Our target is the bacterial protein XisI: MPNVVICNTSPLQYLYQLGYLELLLHFYQQVRIAPAVIRELLAHHAQRYPVCDGMEIQELYDTEHDHYQVLLLGWEDLHRVYQCLLHIDVKDGKIRIQEDRTESGVANELVALGVPKYDIVLAFHAPYKRPYTGFAAESS

We start from this nanobody, numbered sequentially along its chain: QVQLVESGGALVQPGGSLRLSCAASGFTVSDYPGRWYRQAPGKEREWVAGMIKDGGLTSYEDSVKGRFTISRDDARNTVYLQMNSLKPEDTAVYYCNVFDDKEYWGQGTQVTVSS

Predicted complex (target, then binder):
């Protein structure tokens, strides 16, 4: 959003600026609220994931670009483990679930926590499958 | 066979309290996230409160935070909404939903807050 300059010489100019301010505040609240819910949910799953010796959970939260991940990494005997358990992005006004290896399904949990179903894209499905999921399709 | 029944709605004075119940039959409530919605006359149904499947996280619509509490009693297979410090703008029909995939809804219970 470009900076809004309030020209303090007319009541009509204040009303115009208040209209823009309301739109900006609405957009800001949407952007701020959804990332907080996503981080709480991912942290909840990260804290409850059982971790054996030689393994660890890493929470990678890039709040600047809205990339939120939970990784499992370590070694199982001679096999390297490096696996994304959860990956959610916020992009173009949508919450994109790139990876979900939980048994509960984080999409439905986000809905339970107040995220509108139409704001969620199951991005781990190919685009042609998304209209049949009950969540948002990427294009109209 | 799946049924959700809301109860506990009443007429109450501002500042009062109510506890709504959502009794489920035909399935186990702890297998699904729980949710409460409300619909005021002439308005669209809006989300009020939610709980994830294991009960470990809850979330609330801003206007009810600190006043409403969602909870669950697994032994009674029932989801609750405790509503405190009720205000006239809380007047609505309240609905529960515990099946996300199938979108099962109860018939609702009327809450009216007026002096």

The site is largely helical. The target's V37, L41, V111, A112 and L113 offer nonpolar surface, with E40, H44, R48, N108 and E109 supplying polar groups. The nanobody approaches with its three CDR loops and framework residue W47, which hydrogen-bonds to the backbone of target A112. Every structure and binding outcome here is computed, and none is measured.

## Mutant 1

I52L/L57E is a far poorer predicted binder than the start, our first baseline. In CDR2, I52 packs against the target's L41, H44, E109 and L113, and L57 against E40, L41, H44 and L113. The mutant finds no reliable pose. Leucine reshapes one contact, while glutamate puts charge on a greasy patch beside target E40, a plausible source of repulsion.

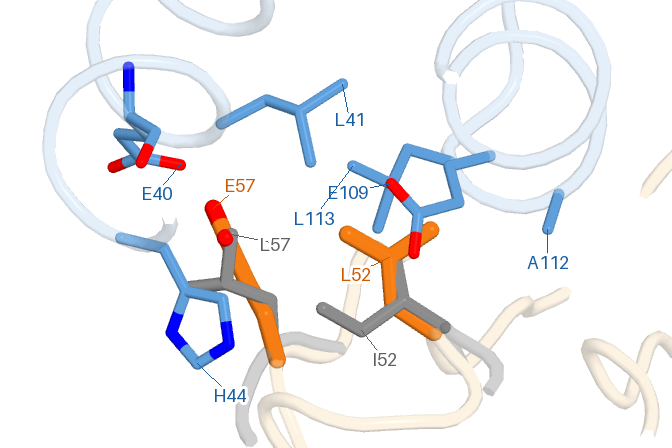
I52L/L57E overlaid on the earlier pose near target E40, L41, H44 and L113, with old side chains gray, new ones orange and target residues blue. Only one of the repeated predictions is pictured each time, with dashes for its possible hydrogen bonds; the text goes by what most predictions agree on, which may be fewer bonds.

## Mutant 2

With R35E/D54R/S59M/D101T, the modelled interface deteriorates sharply. Binder D54 normally hydrogen-bonds to target H44 and forms a salt bridge with R48, so arginine would bring like charges together. Methionine also removes the hydroxyl of S59, which bonds to the target's L113 backbone. No convincing pose remains to tell us which change matters.

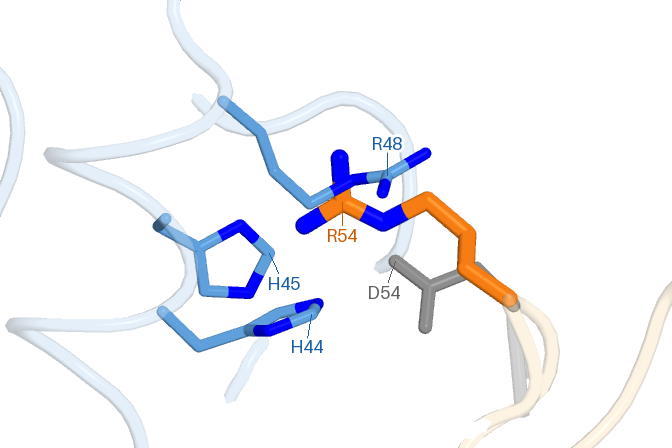
D54R on the earlier pose, beside target H44, H45 and R48.

## Mutant 3

R35G/D100E outperforms the baseline in silico and replaces it. In CDR1, R35 lies against the target's V111 and A112; glycine makes no steady contact, but CDR3's F99 now packs on those same residues. Removing a long, charged side chain may let the ring reach this nonpolar surface. Binder E100 only grazes target N108, where aspartate packed.

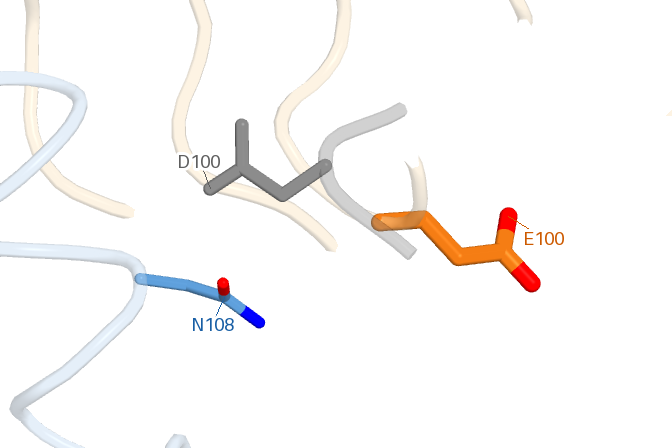
D100E beside target N108.

## Mutant 4

I52P/L57V gives a large predicted loss. Both replacements are nonpolar, yet no dependable pose emerges. Proline constrains the backbone and valine is shorter than leucine, so covering the target's L41, H44 and L113 probably takes the right shape as well as hydrophobicity.

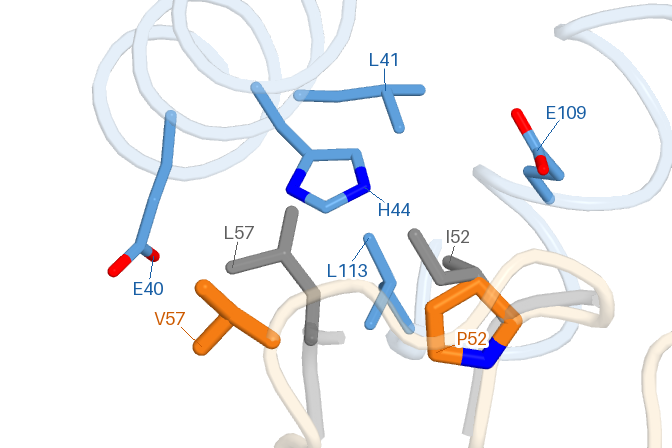
I52P/L57V placed on the earlier pose, with target L41, H44 and L113.

## Mutant 5

V29L/G35R/E100D/K102D is expected to reduce affinity greatly. The nanobody adopts a different pose, with R35 forming a salt bridge to the target's D100 and a hydrogen bond to its T102 backbone. The binder's own D100 bonds to target N108 but sits near target D100, a like charge. Since the start also has R35 and D100, those residues alone hardly explain the shift.

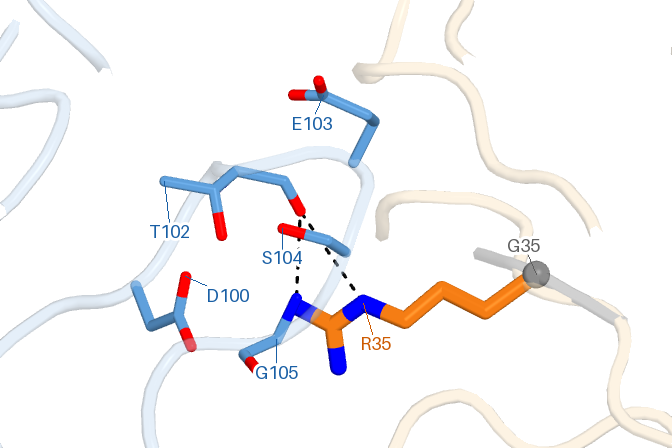
G35R, with the old binder laid onto the new pose near target D100, T102 and E103.

## Mutant 6

G50D/M51R/S59E/F99G underperforms badly in silico. The binder's G50 and M51 just brush target A112, and S59 rests on L113, so three charges arrive near nonpolar surface. Glycine also removes the F99 ring from the target's N108, V111 and A112. Either could account for the lack of a settled pose.

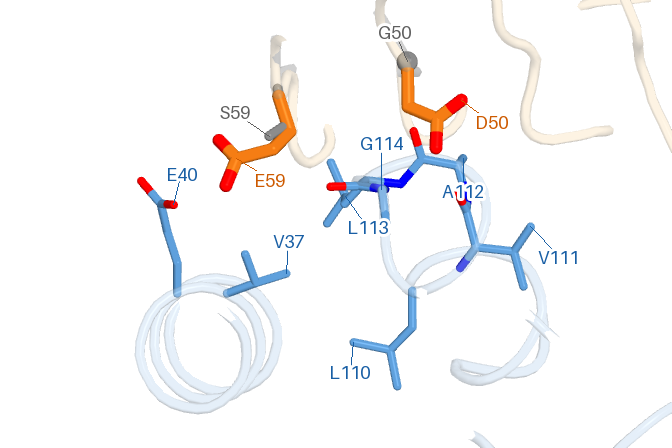
S59E and G50D superimposed on the earlier pose, near target E40, A112 and L113.

## Mutant 7

For P33Y/I52Y/K53S/T58M, the prediction is a steep loss. Binder P33 sits against the target's N108 and E109, and I52 also meets E109, so two tyrosines may crowd one area. K53 and T58 have only glancing contacts to lose. The mutant's placement is too uncertain to confirm crowding.

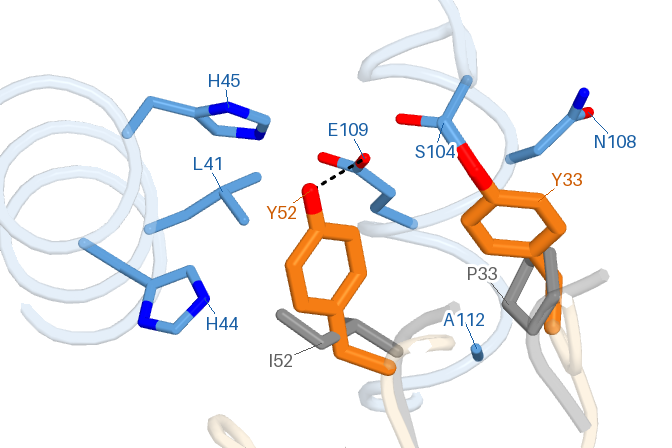
I52Y and P33Y with target L41, H44, N108 and E109.

## Mutant 8

The modelled interface deteriorates severely with G56E/L57F, leaving no trustworthy pose. Binder G56 skims target H44, and glutamate adds bulk and charge to a flexible spot in CDR2. Phenylalanine keeps position 57 hydrophobic, but its flat ring may fit poorly where leucine meets the target's L41 and L113.

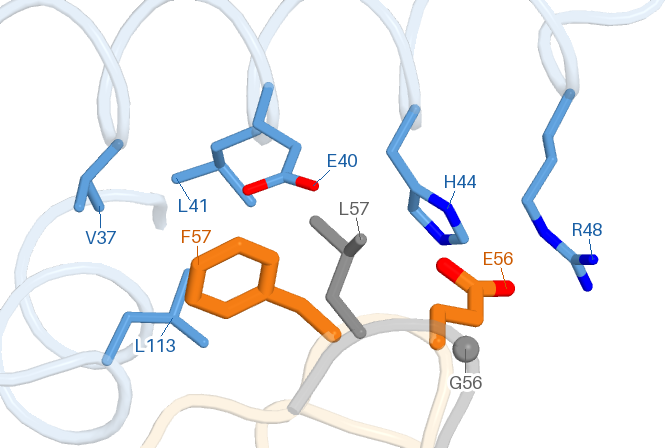
L57F and G56E on the earlier pose, facing target L41, H44 and L113.

## Mutant 9

P33D/I52E/K53S/D54R is a much poorer predicted binder. Two acids replace residues that pack against target E109, and arginine again displaces the partner of target R48. Charge repulsion is a reasonable reading, though no firm pose supports it.

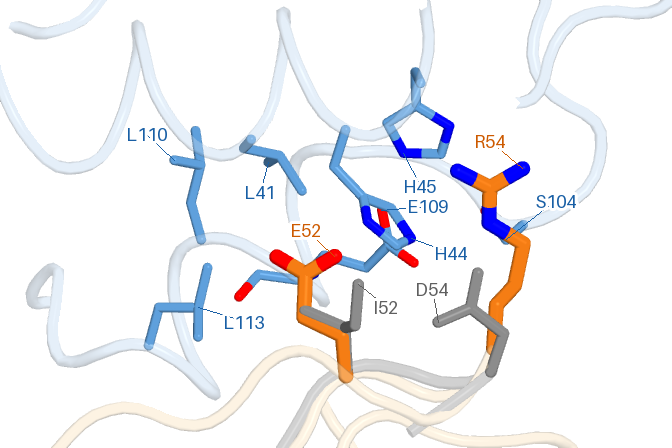
D54R and I52E overlaid on the earlier pose, near target H44, E109 and L113.

## Mutant 10

P33F/I52K/S59V/F99W should, by prediction, reduce affinity substantially. Lysine might pair with target E109, but it also brings charge toward L41 and L113. Valine cannot supply serine's side-chain hydrogen bond, and both new rings add bulk near target N108. Again the nanobody has no clear placement.

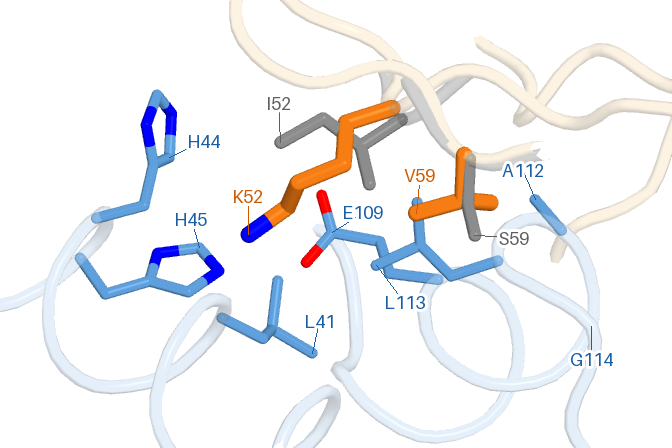
I52K and S59V set on the earlier pose, with target L41, E109 and L113.

## Mutant 11

K53Y/D54Y underperforms the baseline in silico. Where lysine made only light contact, Y53 packs on the target's L41, H44, H45 and E109, hydrogen-bonding to H45 and the L41 backbone. But Y54 gives up aspartate's bonds to target H44 and R48. Binder I52 also loses target L41 and H44, and F99 loses A112. The new contacts apparently fail to repay those losses.

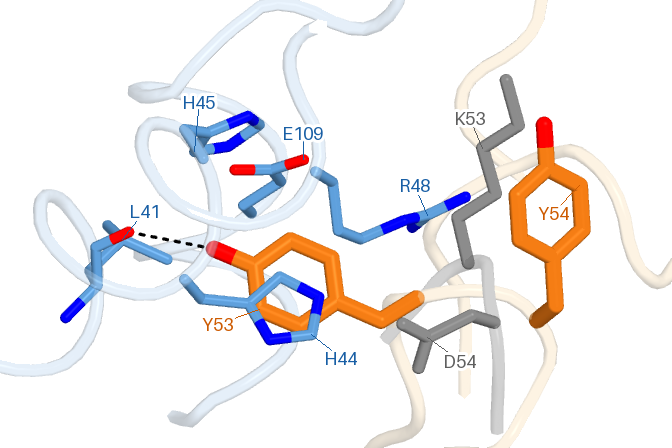
K53Y/D54Y, with the old binder laid onto the new pose beside target L41, H44, H45 and R48.

## Mutant 12

F99L/E100D brings a predicted gain and becomes the baseline. Leucine covers the target's N108, V111 and A112, as phenylalanine did. The backbone hydrogen bond to target N108 passes from binder position 99 to D100. Slightly smaller side chains may seat CDR3 better, but we cannot separate the two changes.

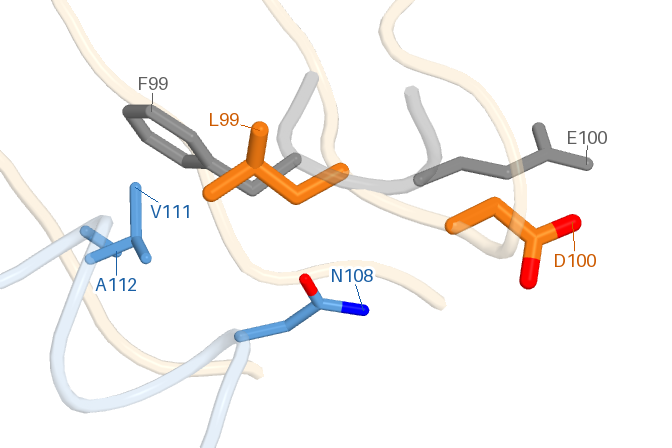
F99L/E100D against target N108, V111 and A112.

## Mutant 13

With Y32F/P33H/G34L/G35S, the modelled interface improves, and we carry all four changes forward. H33 keeps proline's contacts with the target's N108 and E109 and adds A112. S35 gains a hydrogen bond to the target's A112 backbone, suggesting that a small hydroxyl suits this space. F32 makes no steady contact, and L34, like glycine, just brushes target A112. The gain comes despite I52 losing target L41 and L99 losing A112.

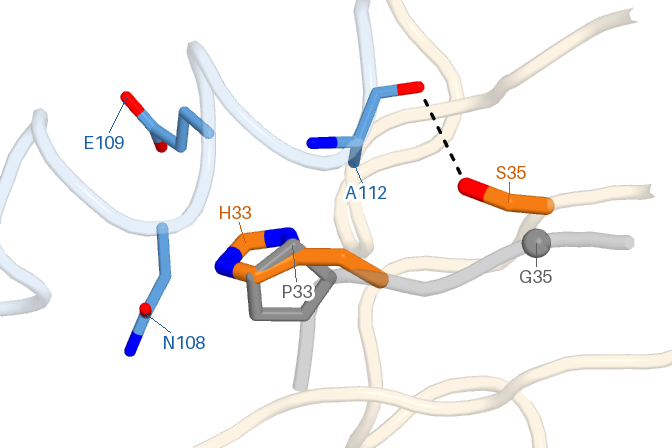
P33H and G35S next to target N108, E109 and A112.

## Mutant 14

S35L/L57R is expected to reduce affinity markedly, and yields no credible pose. Leucine cannot reproduce serine's bond to target A112 and needs more room. Arginine could pair with target E40, but it probably suits neighbouring L41 and L113 poorly.

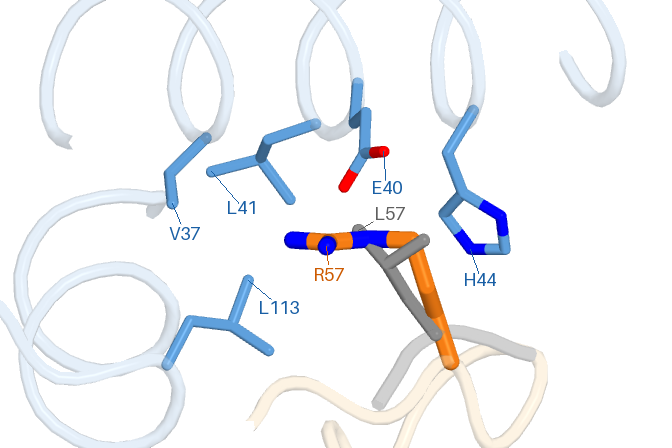
L57R placed on the earlier pose, among target E40, L41, H44 and L113.

## Mutant 15

S35P/S59H/L99V/D100R is a far poorer predicted binder. P35 touches target A112 without serine's hydrogen bond. H59 reaches the target's V37 and bonds to E40, keeping contact with L113 but losing the bond to its backbone. V99 and R100 make no steady contacts, so CDR3's release of target N108 and V111 likely contributes.

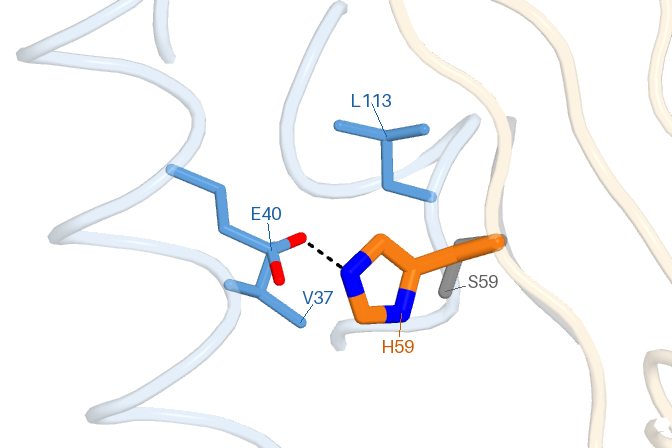
S59H with target V37, E40 and L113.

## The best design

Mutant 13 is the best overall, with a confidently modelled interface and a large predicted gain over the start. Its net changes are Y32F/P33H/G34L/R35S/F99L.

Here is its sequence: QVQLVESGGALVQPGGSLRLSCAASGFTVSDFHLSWYRQAPGKEREWVAGMIKDGGLTSYEDSVKGRFTISRDDARNTVYLQMNSLKPEDTAVYYCNVLDDKEYWGQGTQVTVSS

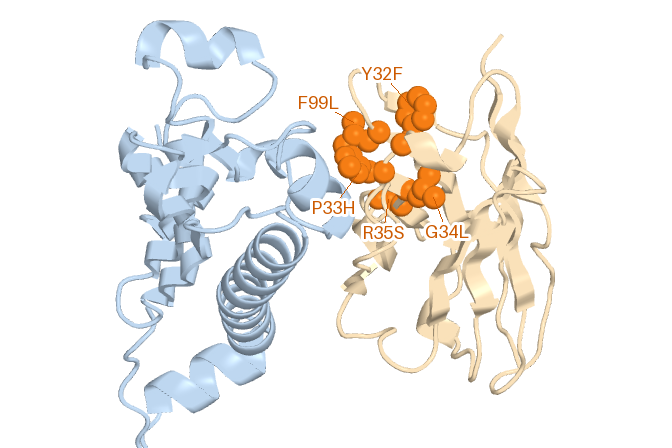
The whole final complex, with the target pale blue, the binder pale orange and side chains that differ from the start as orange spheres.

## What this target wants

The predictions favor keeping the binder's I52 and L57, branched hydrophobic residues that cover the target's H44 and L113, with D54 hydrogen-bonding to H44. They favor hydrogen bonds to the target's backbone: from W47 and a small S35 to A112, and from S59 to L113. Around target N108, they favor histidine at binder position 33, a medium-sized hydrophobe such as L99 that also reaches V111, and D100 bonding through its backbone.

They disfavor charge or altered shape at binder positions 52 and 57, arginine at 54, bulk at 35, replacement of S59, and side chains at 99 too short to reach the target. Because every mutant combines changes, these preferences are inferred from combinations, and no single substitution is tested alone.